Scientist: How does a binder cover exposed hydrophobic side chains while accommodating the lysines and arginine around them? That is the problem at this helical site on a DUF523 domain-containing protein from Acidaminobacter.

The target sequence is: MRNKKLILTAHCLLNQNSTLLGWERAPGPFTELLSLLAEHQVSILQLPCPELAYLGLERPPMTFEEYNTFEYKVHCIHMLKSFSLQLKHYLNNDYQIMGILGIEESPSCDIQKGRGVFMKALRITMNALKSGSFEAVPKLDLPETLNEGSYEVYLSKLRNLIEQ

The starting minibinder, of 65 residues, is: DEELMRELERIFRAQGLKSPYQLLAYLMTRYEEVKEEKGEGSEERKRYLEFMKPVVVQIILNSPN

Folding the sequences together gives this model.
């Protein structure tokens, strides 16, 4: 029996092999994040990684301003088409999106401050598919400064988000 | 809305856009520029939100690659 509970995640939360080379903060996925979601039977809709697809693995670190171009916006919108074909069905059939997980200070995936280009495209797309659907979903970013303490706080916030 | 769709077609032609992806990217850019010029709650900014909805729908329903 399906529980209709989903969570949207930035790609790299489940795949640190996609980050800037040498910037990975875990060898693969964030294991405790995965375990927490599995324990609560929350299914994952992993977003594609727009930066990897656009610039590849050896891409340099770049600023918000450097990613905020017409061409990168076109790319981000294009990356969301296939995802949106799935997402529309969940939004229109009473599935619950428990949250959208982003990355603090990411030029593409910062969602709490709303600065990420890809997350801005996601916002426009979700709200077009179902009015107010983006705003209705809690947002949580992996902290920019990540250590044992801040990760523990992050996991506590995630637990609170999915236990509603 | 026929008037909204005519305005979208006018923008598409005037800006030399080649795809609905480019149209949506243009509208996103204008949406952010108007926020800086006239503030978050302006009627002009709300108008750009209205423009973007049918373009997203077109991308989903009609866009090959």
């Amino acid at each position: 029996m399906r529980n209709k509970k989903l969570i949207l995640t930035a790609h790299c939360l489940l795949n640190q092999n996609s980050t800037l080379l040498g910037w990975e903060r875990a060898p693969g996925p964030f294991t405790e994040l995965l375990s927490l979601l599995a324990e609560h039977q929350v299914s994952i809709l992993q977003l594609p990684c727009p930066e990897l697809a656009y610039l590849g693995l050896e891409r340099p670190p770049m600023t918000f301003e450097e990613y905020n171009t017409f061409e990168y916006k076109v790319h981000c919108i294009h990356m969301l088409k296939s995802f949106s074909l799935q997402l529309k069905h969940y939004l229109n059939n009473d599935y619950q999106i428990m949250g959208i997980l982003g990355i603090e200070e990411s030029p593409s995936c910062d969602i709490q401050k709303g600065r990420g280009v890809f997350m801005k495209a996601l916002r426009i797309t979700m709200n077009a598919l179902k009015s107010g659907s983006f705003e209705a979903v809690p947002k949580l970013d992996l902290p920019e400064t990540l250590n044992e303490g801040s990760y523990e706080v992050y996991l506590s916030k995630l637990r609170n988000l999915i236990e509603q | 809305d026929e008037e909204l769709m005519r305005e979208l077609e006018r923008i598409f032609r005037a800006q030399g856009l080649k795809s609905p992806y480019q149209l949506l990217a243009y509208l996103m850019t204008r949406y952010e520029e108007v926020k800086e010029e006239k503030g978050e709650g302006s009627e002009e900014r709300k108008r750009y939100l209205e423009f973007m909805k049918p373009v997203v729908v077109q991308i989903i329903l009609n866009s090959p690659n």

Colleague: The structures and outcomes here all come from computed predictions, not measurements. Each step edits the parent sequence, meaning the best binder so far.

Scientist: What does T29→V/Y31→L do?

Colleague: It is computed to be neutral, so the parent sequence stays. In binder helix 2, V29 replaces a hydrogen bond to target K73 with packing, and L31 loses the hydrogen bond to target R123. New contacts, including a salt bridge from binder E32 to target K120, may compensate.

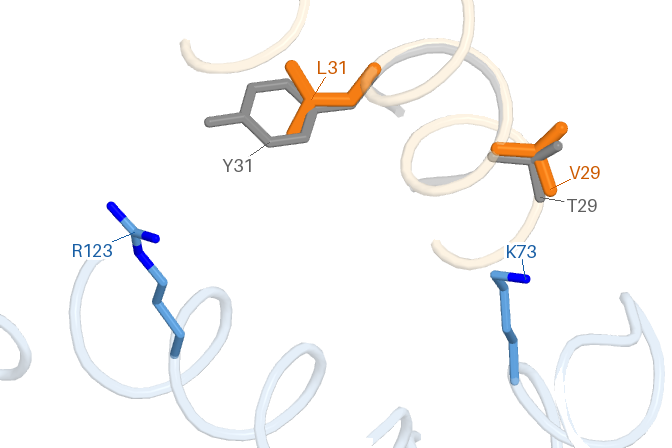
T29→V/Y31→L, with old side chains gray, new ones orange, and target K73 and R123 blue. Dashes in these pictures mark polar contacts in a single prediction; some don't hold up in repeat predictions, and the text doesn't count them.

Scientist: And Y26→R/I60→V?

Colleague: That is less likely to bind, by the model, and is dropped. Position 26 only grazes target F70 either way. In helix 3, I60 reaches target S84, L85 and L129, whereas valine keeps only L85. The shorter side chain probably underfills this patch, though neither edit is isolated.

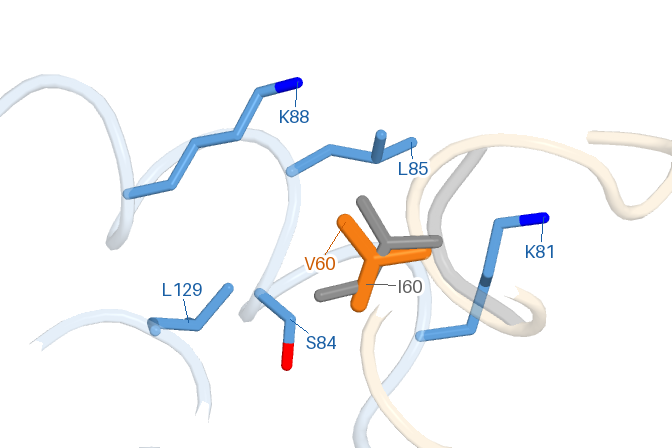
I60→V beside target S84, L85 and L129.

Scientist: What about V56→A/S63→A?

Colleague: The pair is computed to be favorable and enters the parent sequence. V56 rests against target T125 and A128, while alanine just brushes target I124 and A128. Loop position 63 keeps its backbone hydrogen bond to target K81, which needs no hydroxyl. Less bulk may let neighbors settle closer: binder L24, V57 and I60 gain contacts with target I124, A128 and T125, respectively.

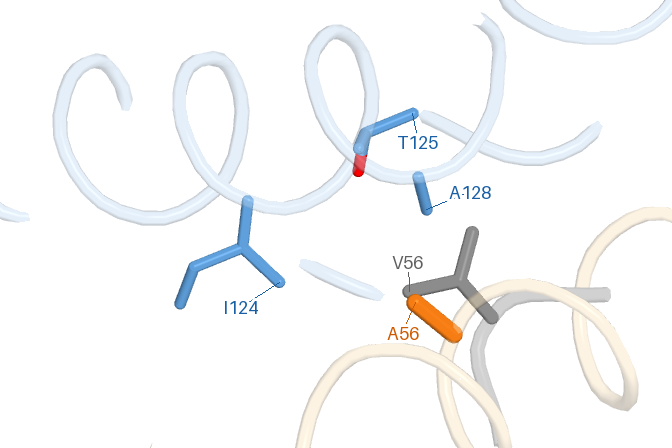
V56→A beside target I124, T125 and A128.

Scientist: How does T29→M/K53→I fare?

Colleague: It is about as likely to bind, by the model, and is not kept. M29 trades the hydrogen bond for packing against target F70 and K73. I53, in helix 3, touches target N127 as well as A128. Binder E32 gains salt bridges to target K73 and K120, but I60 leaves target T125, so gains and losses may cancel.

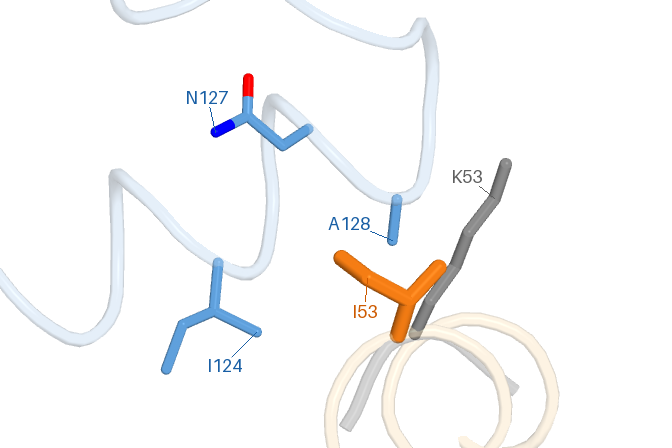
K53→I near target I124, N127 and A128.

Scientist: And L61→Q/N65→D, near the binder's C-terminus?

Colleague: This step is computed to be neutral, leaving the parent sequence unchanged. Q61 gives up a faint contact with target K88. D65 hydrogen-bonds to target S82, where asparagine only skims target H78 and K81. That gain may be offset as binder I60 loses target S84 and T125.

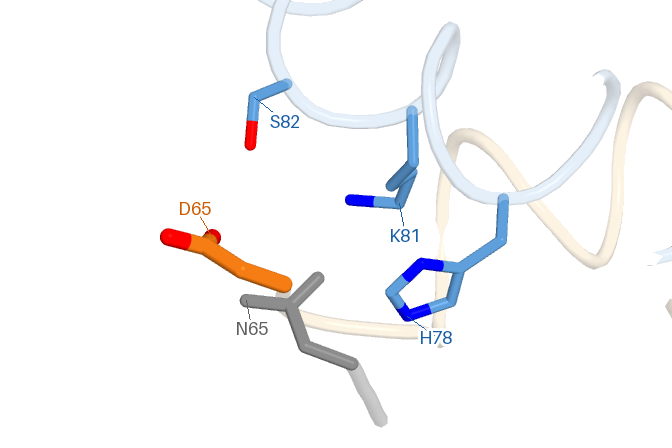
N65→D with target H78, K81 and S82.

Scientist: What happens with M52→I/A63→H?

Colleague: It is computed to be unfavorable and is discarded. Either side chain at 52 meets target I124. H63 leans on target L85, but the backbone hydrogen bond to target K81 disappears. Losing that anchor is a plausible cause, although branching at 52 could also matter.

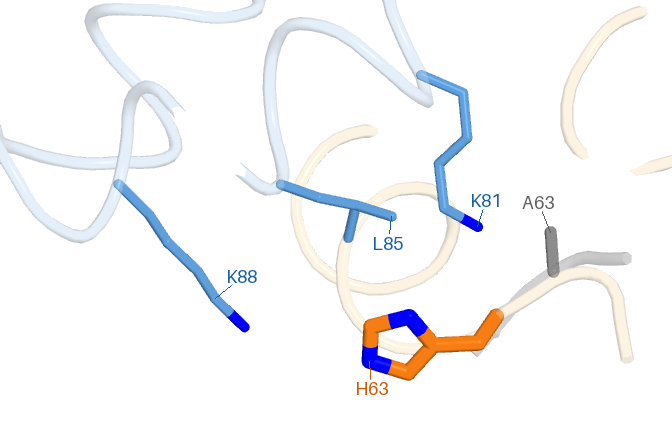
A63→H near target K81, L85 and K88, with the old binder overlaid on the new pose.

Scientist: And V57→L/N62→H?

Colleague: This variant is more likely to bind, by the model, and becomes the parent sequence. In helix 3, L57 extends valine's contact with target A128 to L129, and binder I60 gains packing against target L85. H62 has no steady contact, where asparagine grazes target K81. Leucine's longer hydrophobic reach seems the likelier explanation, but the edits come together.

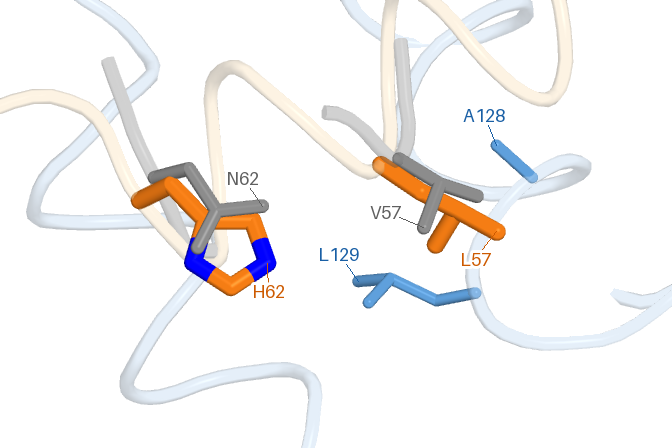
V57→L/N62→H with target A128 and L129.

Scientist: What does T29→M/L49→E give?

Colleague: The computed effect is neutral, and neither edit stays. In helix 3, L49 has no stable partner, while glutamate forms a salt bridge with target R123. M29 loses the hydrogen bond to target K73 and hardly reaches it. Exposed salt bridges compete with water, which may limit any gain.

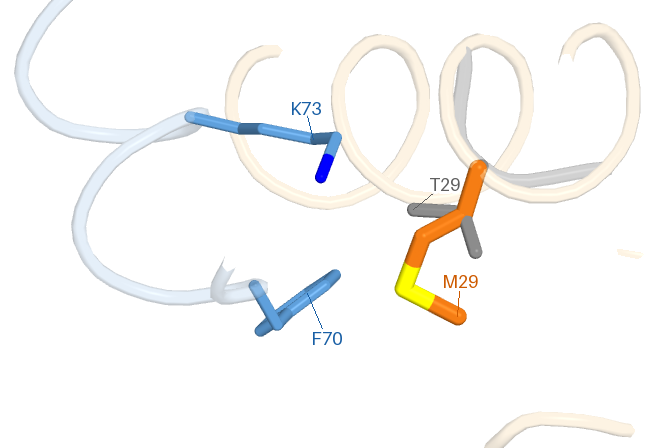
T29→M beside target F70 and K73.

Scientist: And the combination L49→E/K53→I?

Colleague: It is no more likely to bind, by the model, nor less, so the parent sequence stands. The salt bridge to target R123 returns, and I53 adds target N127. However, binder L57 loses target L129, and I60 loses target L85 and T125, perhaps an even exchange.

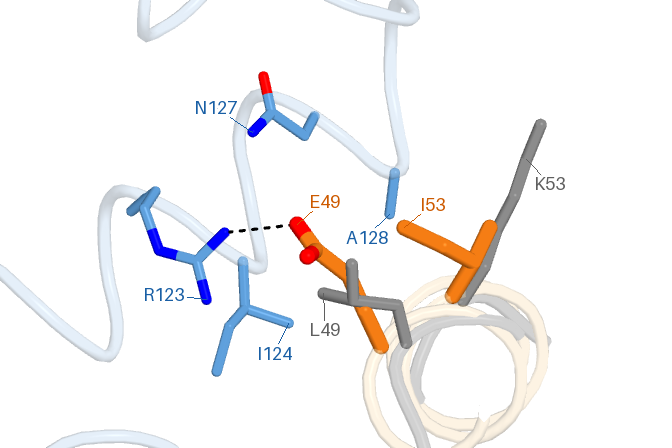
L49→E/K53→I with target R123, N127 and A128.

Scientist: What about Y21→Q/K53→W?

Colleague: That is far less likely to bind, by the model, and is rejected. In the parent sequence, Y21 in helix 2 lies against target I77 and H78, and K53 against target A128. The variant cannot be placed reliably, so its contacts are unknown. Removing one aromatic ring or accommodating a larger one elsewhere could each be responsible.

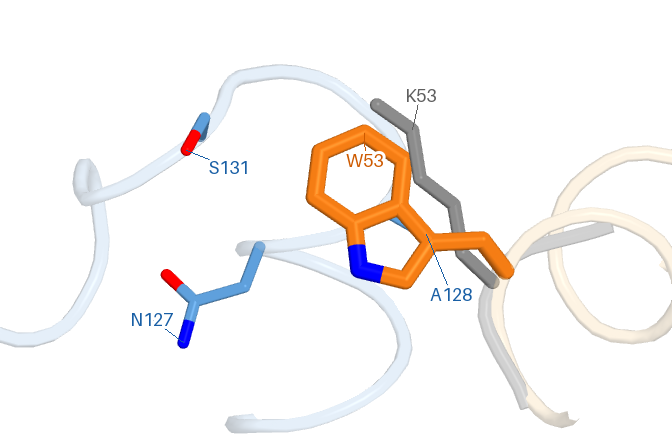
K53→W near target N127, A128 and S131, with the variant overlaid on the earlier pose.

Scientist: How does T29→M/K53→I behave on the current parent sequence?

Colleague: Again it is computed to be neutral and is set aside. M29 merely brushes target K73, without threonine's hydrogen bond. I53 adds target N127, while binder L57 and I60 lose target L129 and L85, respectively.

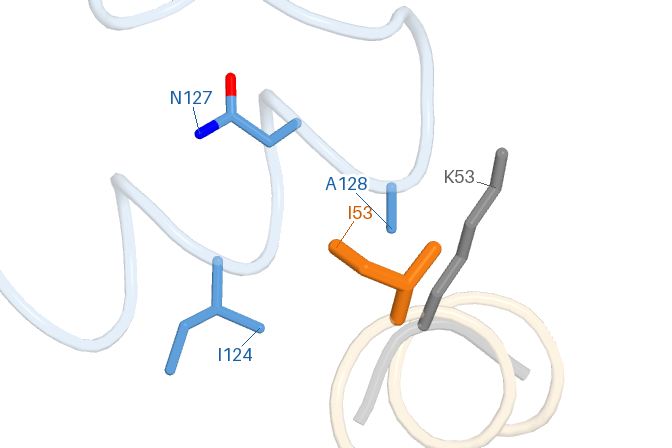
K53→I beside target I124, N127 and A128.

Scientist: And G41→D/K53→I?

Colleague: Binding is about equally likely, by the model, so nothing carries forward. Loop position 41 has no lasting target contact either way. I53 again adds target N127 as the same L57 and I60 contacts vanish, suggesting that it redistributes packing along helix 3 without improving it.

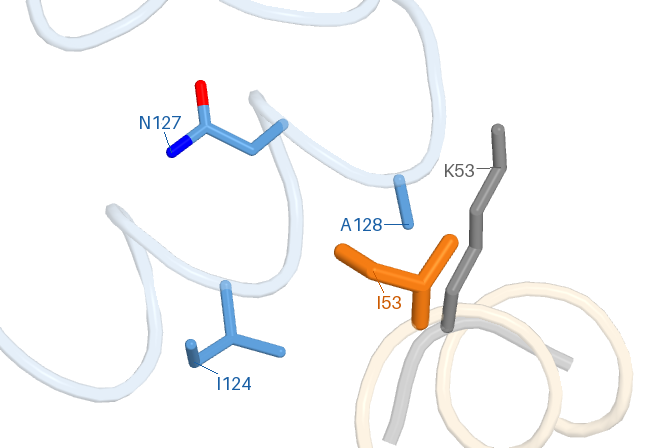
K53→I with target I124, N127 and A128.

Scientist: What comes of L17→Y/P64→W?

Colleague: This step is computed to be strongly unfavorable and is dropped. Both loop residues gain packing: Y17 on target F70, which leucine only grazes, and W64 on target L85, where proline skims target K81. Yet binder L57 loses target L129, I59 loses target I77, and I60 loses its backbone hydrogen bond to target K81. The added bulk may dislodge helix 3.

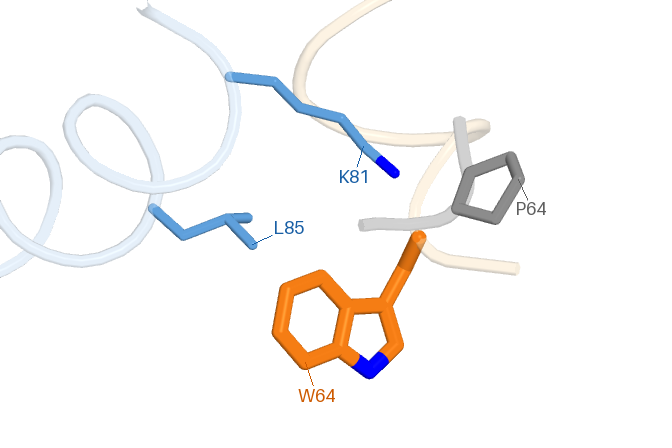
P64→W near target K81 and L85.

Scientist: And A25→S/T29→I?

Colleague: It is computed to make little difference and is not retained. In helix 2, S25 keeps alanine's contacts with target F70, K73 and V74, adding a hydrogen bond to the F70 backbone. I29 swaps its hydrogen bond for packing on target F70 and K73. Serine seems small enough to fit.

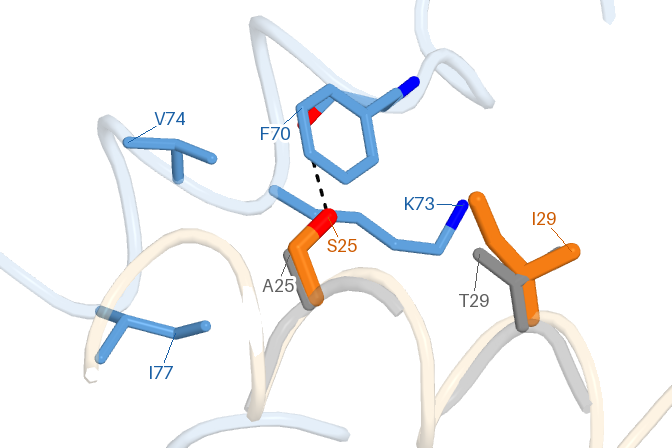
A25→S/T29→I with target F70, K73 and V74.

Scientist: What about A25→I/Y26→K?

Colleague: By the model, it is much less likely to bind, and the parent sequence remains. The binder sits differently: I25 leaves alanine's site for target I124, and K26 loses tyrosine's light touch on target F70. Isoleucine is probably too bulky for the original site, though lysine may contribute.

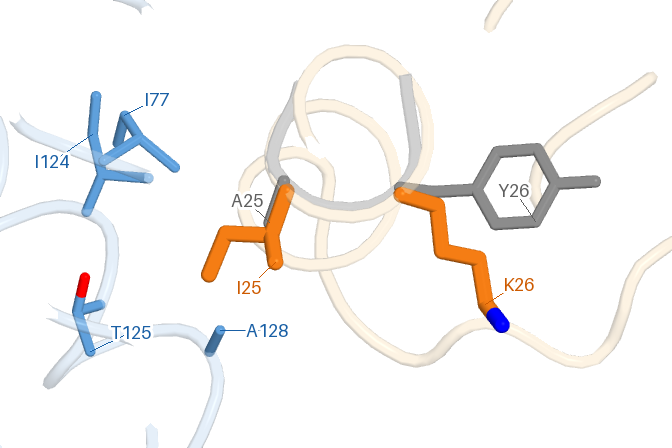
A25→I/Y26→K near target I77, I124, T125 and A128, with the old binder overlaid on the new pose.

Scientist: And Y21→F/K53→Q?

Colleague: It is computed to be highly unfavorable and is not adopted. F21 keeps target H78 but loses target I77. Q53 exchanges packing on target A128 for a hydrogen bond to the target N127 backbone, and binder K35 approaches the similarly positive target R123. These changes may all hurt, but they do not clearly explain so large a drop.

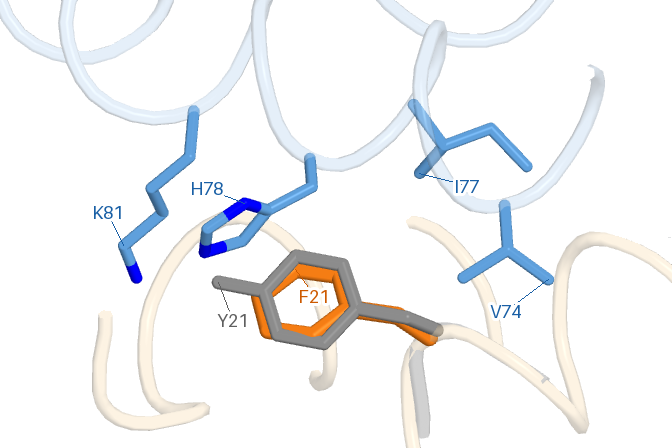
Y21→F beside target V74, I77, H78 and K81.

Scientist: Which design is best overall?

Colleague: The one carrying V56→A/V57→L/N62→H/S63→A. It is more likely to bind than the starting design, by the model, and its interface is predicted with confidence.

Its sequence is: DEELMRELERIFRAQGLKSPYQLLAYLMTRYEEVKEEKGEGSEERKRYLEFMKPVALQIILHAPN

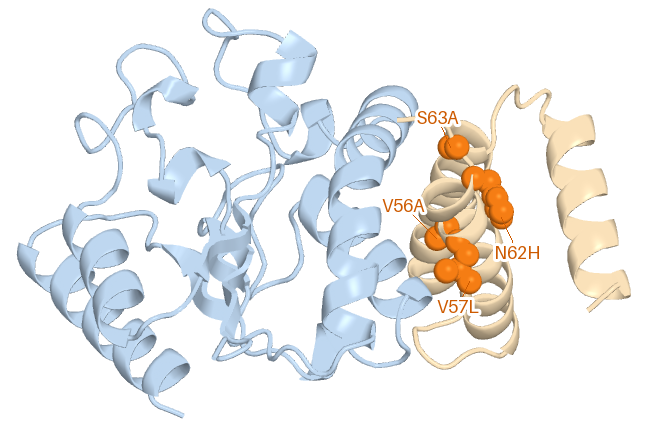
The final complex, with the target pale blue, the binder pale orange and side chains that differ from the start as orange spheres.

Scientist: So what does this target want from a binder?

Colleague: The predictions favor two closely fitted, largely hydrophobic helices. On helix 2, that means tyrosine at 21 against target I77 and H78, a small residue at 25, and nonpolar L24 and M28 spanning target I77 and I124. On helix 3, they favor small A56, longer L57 reaching target L129, and I60 covering target S84, L85, T125 and L129. Backbone hydrogen bonds from binder 60 and 63 hold target K81.

Binder position 29 tolerates several side chains, and extra salt bridges at the rim bring no clear predicted gain. The predictions argue against bulk at binder 25, 63 or 64, shortening I60, and replacing Y21, with the caution that each of these lessons comes from paired edits.